The surface this nanobody covers on its target, dual specificity protein phosphatase 23, is made mostly of loops, where histidines and charged side chains lie among leucines and prolines. Every structure described here, and every gain, loss or tie, comes from computation rather than measurement.

The target sequence is: MPPVPPHNFSWVEPDLLAGMALPRLPAHYQYLYENGIRHLVTLTEHKPPYHDTCPGITFHRIRIQDFCPPSLEQIKTFLKIVEDATAKREGVAVHCLHGYGRTGTMLACYLVKSRRITGVDAIHEIRQLRHGSIETTEQEKAVIQFHHHIK

The starting nanobody is: QVQLQESGGGLVQPGGSLRLSCSASGSISGFLLLGWYRQALGKQRELVANIDSRGRTNYIDSVKGRFTISRDNAKNMVYLQMNSLKPEDTAVYFCNADLLLTGDDYKIEQYWGQGTQVTVSS

Computed backbone of the complex, before any changes:
């Protein structure tokens, strides 16, 4: 079965961190594995289809209700997963349903910490990298509040 | 359970336009992803364009600026406006839909139309 990129797949950090929409086919997981992804962070209310079909990818679940912001603890959990994976030179993909709201919020929080920029700048940057990222005011506030927390 | 039916294909001269329509037998507001694929003679079926439930669109490079996908949830219709048609666009065009189902895990049901022929020749 040929690998197929998941919808809305793109790298935020080349070979290390990507955002995407819900994976829908076994070929999506094959694409992730063949492109160096060893960790899948699922933000959706339910597990994605075929999530158990690629044993080489470690499945991490951080459930966030659609259109809601992540909690501070959820942000910290996500960043720990990414940091640990990066230390092993292993890629991480993070997804929600469409790859915009919840995914964009977590990716912006990654930029705040990794690039040492403000929440406002991280929101701007992620929206340039992944058009349409971060769908609600409460999600924007979560990024800004995370920056204030670690400042 | 949901049936998709394409229409609007035909023979057109290079530089011409066609509008493909896809009628769904049920509501499309719950579909995760709606799209158009095409298959030229002797080739594999390829994505042309898709549109998600947020209205975000994606196009392959060869059709960007010439083709526009849209959806009308009230009429359960998906459209592909094809402008500046080239002989290379000659193919059978298929409507596709991904329905997201909830159970213990998410499940995807894919639906395909029967296809409509588009022929671009002088």
């Amino acid at each position: 079965m040929p690998p197929v990129p998941p919808h809305n797949f793109s790298w935020v950090e080349p070979d290390l961190l990507a955002g995407m929409a819900l994976p829908r086919l076994p070929a999506h997981y094959q694409y992730l594995y063949e492109n160096g992804i060893r960790h899948l962070v699922t933000l959706t209310e339910h597990k994605p289809p075929y999530h158990d079909t690629c044993p080489g990818i470690t499945f991490h679940r951080i459930r966030i209700q659609d259109f809601c912001p992540p909690s501070l603890e959820q942000i910290k959990t996500f960043l720990k997963i990414v940091e640990d994976a990066t230390a092993k030179r292993e890629g991480v993909a993070v997804h929600c349903l469409h790859g915009y709201g919840r995914t964009g919020t977590m990716l912006a929080c990654y930029l705040v910490k990794s690039r040492r920029i403000t929440g406002v700048d991280a929101i701007h940057e992620i929206r340039q990298l992944r058009h349409g990222s971060i769908e609600t005011t409460e999600q924007e506030k979560a990024v800004i509040q995370f920056h204030h927390h670690i400042k | 359970q949901v049936q998709l039916q394409e229409s609007g294909g035909g023979l057109v001269q290079p530089g011409g336009s066609l509008r493909l329509s896809c009628s769904a037998s049920g509501s499309i507001s719950g579909f995760l992803l709606l799209g158009w694929y095409r298959q030229a003679l002797g080739k594999q079926r390829e994505l042309v364009a898709n549109i998600d439930s947020r209205g975000r669109t994606n196009y392959i490079d060869s059709v960007k600026g010439r083709f526009t996908i849209s959806r009308d949830n009230a009429k359960n219709m998906v459209y592909l406006q094809m402008n500046s048609l080239k002989p290379e666009d000659t193919a059978v065009y298929f409507c596709n839909a991904d329905l997201l189902l909830t159970g213990d895990d998410y499940k995807i049901e894919q639906y395909w139309g029967q296809g409509t022929q588009v022929t671009v020749s002088s």

Residues are numbered sequentially along each chain, not by an antibody scheme. Each step makes one mutation in the template, meaning the best design so far, and CDR1, CDR2 and CDR3 are the binder's three recognition loops.

In the binder's CDR3, I108 rests against target R24. What does I to Q at position 108 do to predicted affinity? It lowers it sharply. The variant cannot be placed reliably on the target, so its contacts are unknown. A polar amide may be a poor substitute for a hydrocarbon surface beside the arginine.

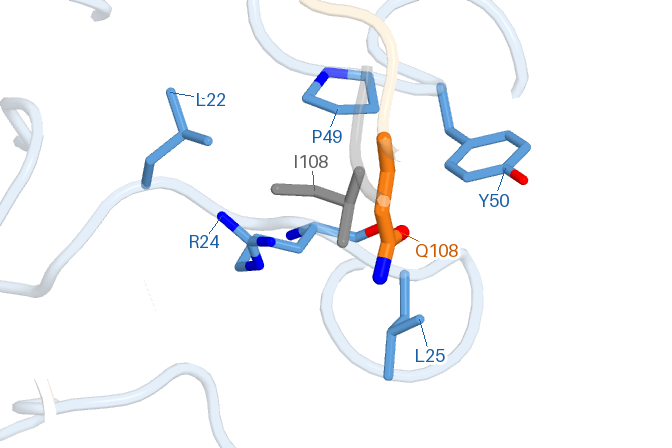
I to Q at position 108, with the old side chain gray, the new one orange, and target residues including L22, R24 and P49 blue. These views use one predicted model apiece and draw its polar contacts as dashes; the discussion ignores those that don't recur across predictions.

Binder N58, in CDR2, only grazes target H7. With N to S at position 58, is the variant predicted to bind worse than the template? No, it is better, and it becomes the template. The serine also makes only slight contact with that histidine, so the contacts do not explain the gain.

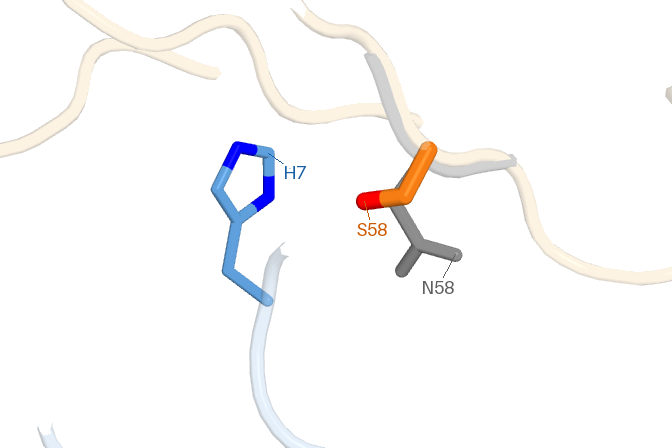
N to S at position 58 beside target H7, with the old binder superimposed on the new pose.

In CDR1, binder L33 lies against target H7 and R24. Does L to F at position 33 cost affinity? Yes, predicted affinity is lost. The phenylalanine keeps both partners, and binder D52 gains contact with target H98. The contacts offer no clear cause, though the ring may be too bulky here.

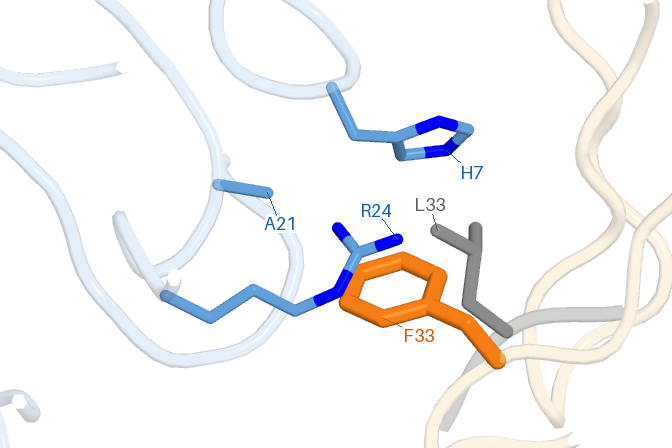
L to F at position 33, with target H7, A21 and R24.

Binder N50, in CDR2, sits just within reach of target H7 and R24. Is N to T at position 50 an upgrade? No, it is a predicted downgrade. The threonine only brushes target H7, and its neighbors rearrange. Binder D52 loses its hydrogen bond and packing with target H7 and meets target H98, while binder R54 leaves target Y100 and gains contacts with target D66 and E135. The losses plausibly outweigh the gains.

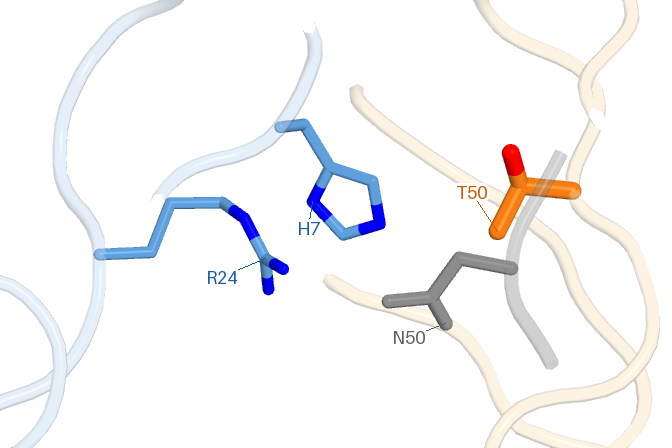
N to T at position 50, with target H7 and R24.

Binder Y106, in CDR3, nestles among target L22, T44, H46 and P49, hydrogen bonds to target E45, and pairs backbone to backbone with target K47. After Y to Q at position 106, which is predicted to bind more tightly, variant or template? The template, by a wide margin. Glutamine keeps the backbone bond but loses target L22, T44 and E45, and nearby binder contacts shift. It probably cannot fill the space that the ring and hydroxyl occupy.

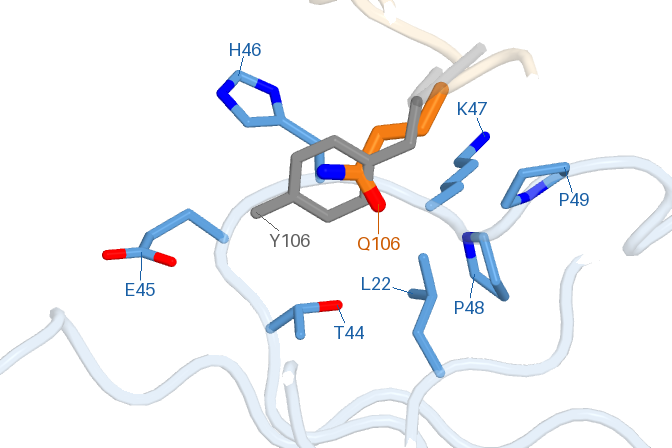
Y to Q at position 106, with target L22 and the stretch from T44 to P49.

Binder L32, in CDR1, touches target L97. Is L to F at position 32 likely to hurt the interaction? No, it is expected to help, and the mutation is carried forward. The phenylalanine reaches target L22, R24, L97 and H98. Elsewhere, binder N50 gains a hydrogen bond to target R24, and the binder's framework residues Y37 and L47 meet target M1 and V4. The larger ring seems to fill spare room and may settle the whole nanobody against the target.

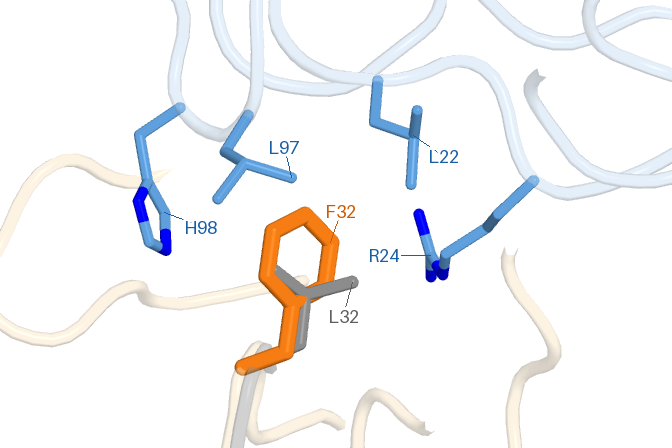
L to F at position 32, with target L22, R24, L97 and H98.

From CDR3, binder L100 also leans on target L97. What does L to P at position 100 do to affinity? The predicted affinity falls steeply. A backbone hydrogen bond to target H98 replaces the leucine contact, and the binder's framework loses contacts with target M1 and V4. Proline probably both removes useful hydrophobic packing and reshapes the loop.

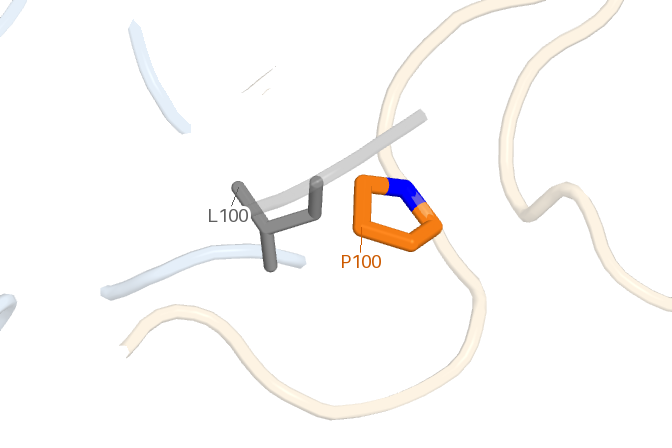
L to P at position 100, with the old binder superimposed on the new pose and no target residue near enough to show.

Binder D52, in CDR2, lies against target H7 and hydrogen bonds to both it and target Y100. Is the variant with D to H at position 52 worse at binding than the template? Yes, far worse in the prediction. No dependable bound arrangement emerges. One inference is that the bulkier, mostly neutral ring cannot reproduce the carboxylate's hydrogen bonds.

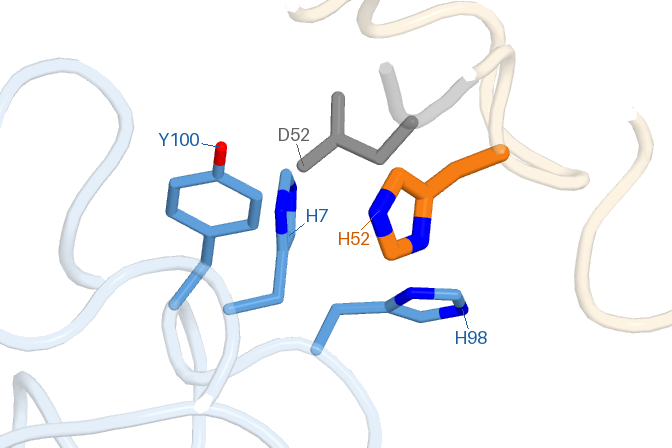
D to H at position 52, with target H7, H98 and Y100.

Binder D98, in CDR3, forms a salt bridge with target R24. Does the variant with D to W at position 98 lose affinity? Yes, the computed loss is large. Its position on the target is too uncertain for contacts to be read. Tryptophan removes the negative charge facing the arginine and adds considerable bulk, and either could be responsible.

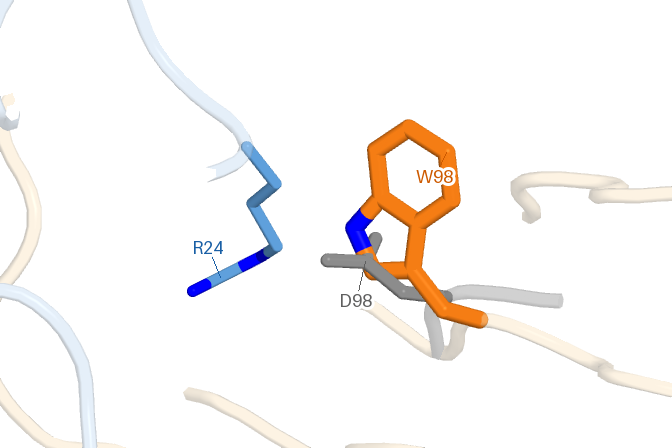
D to W at position 98 beside target R24, with the variant superimposed on the earlier design's pose.

The template's D52 still hydrogen bonds to target H7 and Y100. Is D to S at position 52 an upgrade? No, it is a major predicted downgrade. Serine touches target H7 but makes neither bond, and binder N50 loses its bond to target R24. Since a small replacement and a larger one both fare badly, the carboxylate itself is probably what matters.

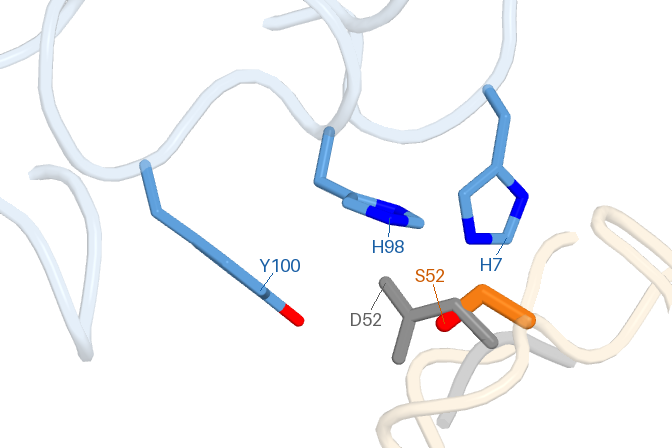
D to S at position 52, with target H7, H98 and Y100.

Binder D105, in CDR3, rests on target K47 and hydrogen bonds to target H51. With D to H at position 105, which binds more tightly, variant or template? The template is predicted to. Histidine stays against the lysine but loses the hydrogen bond. It also gives up a negative charge that likely suits the lysine's positive one.

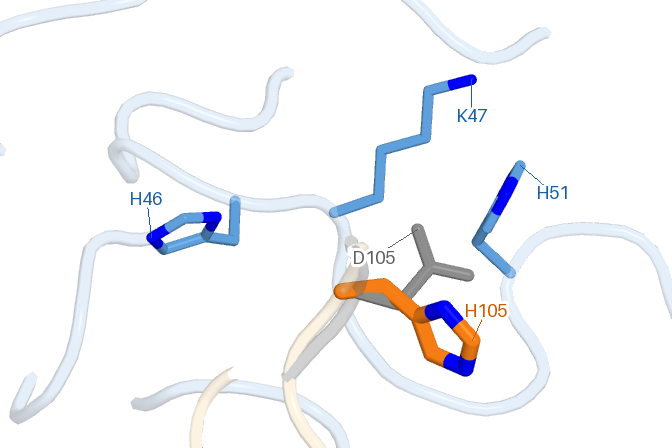
D to H at position 105, with target H46, K47 and H51.

Next door, binder D104 has only glancing contact with target H46 and K47. Is D to K at position 104 likely to hurt the interaction? No, the modelled interaction stays about the same, and the template is retained. The lysine skims target H46, and binder L47 loses contact with target V4. Tolerance of a charge reversal suggests that this side chain lies largely outside the interface.

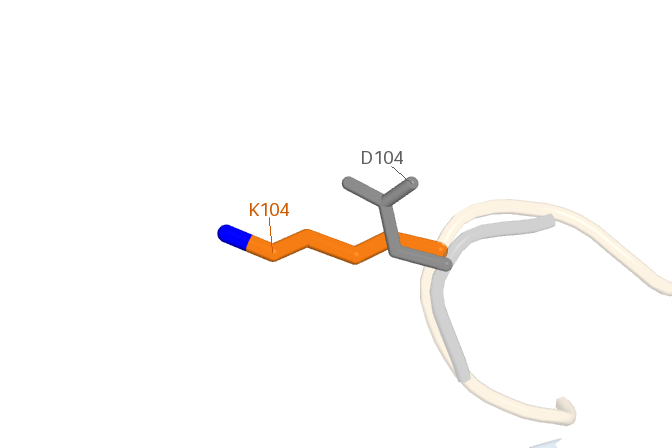
D to K at position 104, with no target residue near enough to show.

In the current template, S58 of CDR2 hydrogen bonds to target H7. What does S to P at position 58 do to predicted affinity? It lowers it. Proline touches the histidine without bonding to it. Binder R56 also loses its backbone bond to that residue, binder N50 its bond to target R24, and binder L47 its contact with target V4. The missing hydroxyl and a constrained backbone may together unsettle CDR2.

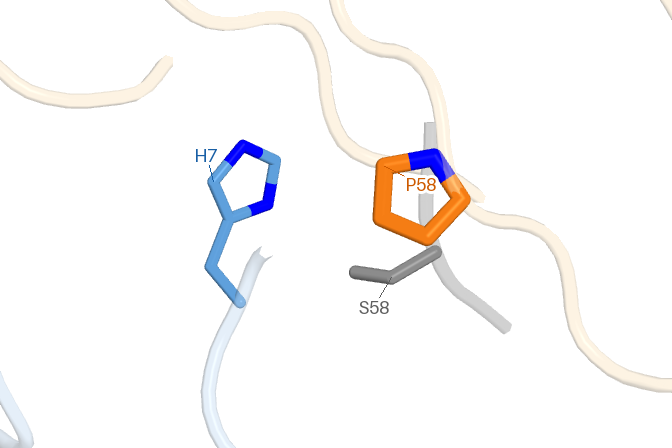
S to P at position 58, with target H7.

Binder D105 remains against target K47 and bonded to target H51. Is the variant with D to Y at position 105 worse at binding than the template? Yes, it is predicted to be worse. Tyrosine touches both residues but lacks the hydrogen bond, while binder Y106 and L47 lose target P49 and V4, respectively. As with histidine, a ring appears to be no replacement for a short, acidic hydrogen bond acceptor.

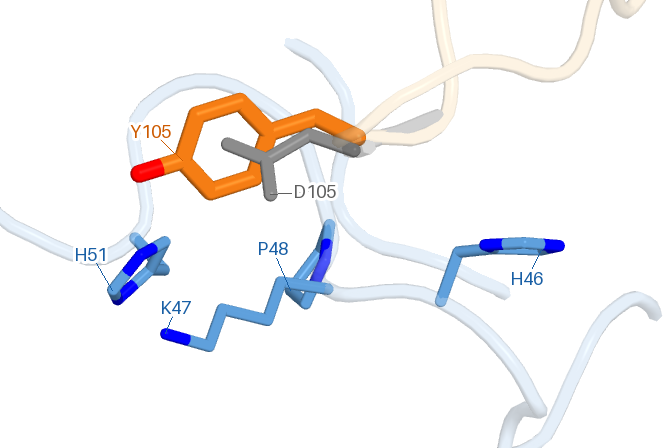
D to Y at position 105, with target H46, K47, P48 and H51.

Binder N50 now hydrogen bonds to target R24. On this template, does N to T at position 50 cost affinity? No, predicted affinity rises, and the variant becomes the template. Threonine hydrogen bonds to target H7 instead, while binder S58 gains packing against that histidine and a bond to the backbone of target N8. The same mutation is unfavorable on the earlier template, which differs only in having L32 instead of F32. The phenylalanine may seat the binder so that the threonine can reach its partner. A mutation's effect can depend on the rest of the sequence.

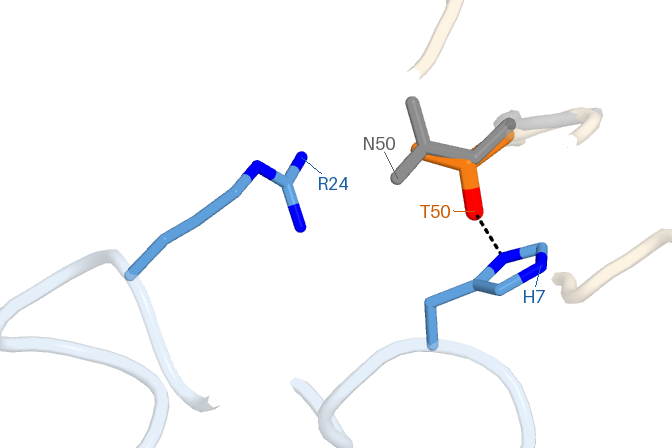
N to T at position 50 on the template carrying F32, with target H7 and R24.

Binder R56, in CDR2, touches and hydrogen bonds to target N8, bonds to the backbone of target H131, and uses its own backbone to bond to target H7. Is R to G at position 56 an upgrade? Yes, it is a predicted upgrade, and it is kept. Only the backbone bond to target H7 survives, and binder R54 loses some packing with target E135. The contacts do not account for the gain, although glycine might let the loop turn with less strain.

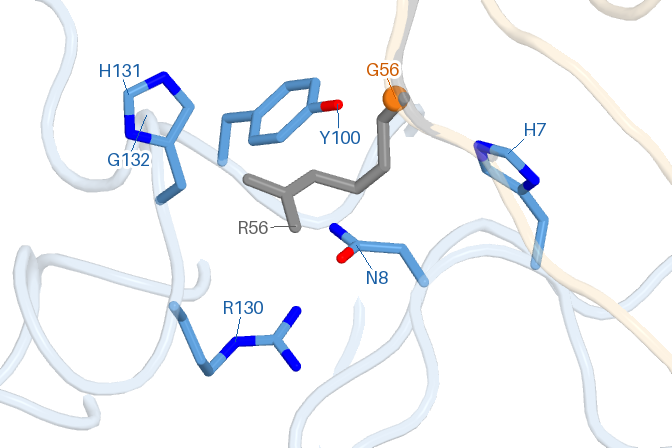
R to G at position 56, with target residues including H7, N8, Y100 and H131.

Binder Y106 now lies against target L97 as well as L22, T44, H46 and P49, and keeps its bonds to target E45 and K47. After Y to K at position 106, which binds more tightly, variant or template? The prediction strongly favors the template. Lysine retains only target H46, and neighboring binder D105 loses target K47 and H51. As with glutamine, a flexible polar chain seems unable to replace the ring that anchors this part of CDR3.

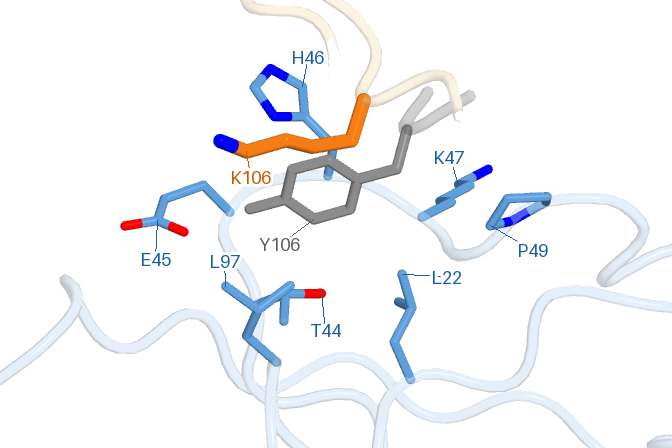
Y to K at position 106, with target L22, T44, E45, H46, K47, P49 and L97.

The best design overall carries L to F at position 32, N to T at position 50, R to G at position 56 and N to S at position 58, and it is predicted to bind far better than the starting nanobody.

Its sequence is: QVQLQESGGGLVQPGGSLRLSCSASGSISGFFLLGWYRQALGKQRELVATIDSRGGTSYIDSVKGRFTISRDNAKNMVYLQMNSLKPEDTAVYFCNADLLLTGDDYKIEQYWGQGTQVTVSS

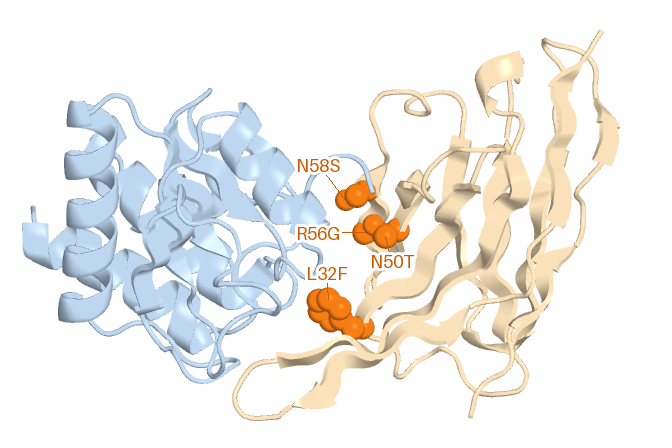
The whole final complex, with the target pale blue, the binder pale orange and the side chains that differ from the start as orange spheres.

Against this target, the predictions favor a binder with aromatic rings at two positions: F32 against target L22, R24, L97 and H98, and Y106 against target L22 and the loop from T44 to P49. Around them, they favor the aliphatic binder residues L33, L100 and I108. They also favor aspartates where the target offers specific partners, with binder D52 bonding to target H7 and Y100, binder D98 pairing with target R24, and binder D105 meeting target K47 and H51. Near target H7, small binder residues are preferred: S58, G56 and, once F32 is present, T50. Binder position 104 appears more tolerant, accepting lysine in place of aspartate.

In the binder, the predictions argue against replacing the aspartates at positions 52, 98 and 105, putting flexible polar side chains at 106 or 108, introducing proline at 58 or 100, and enlarging L33 to phenylalanine.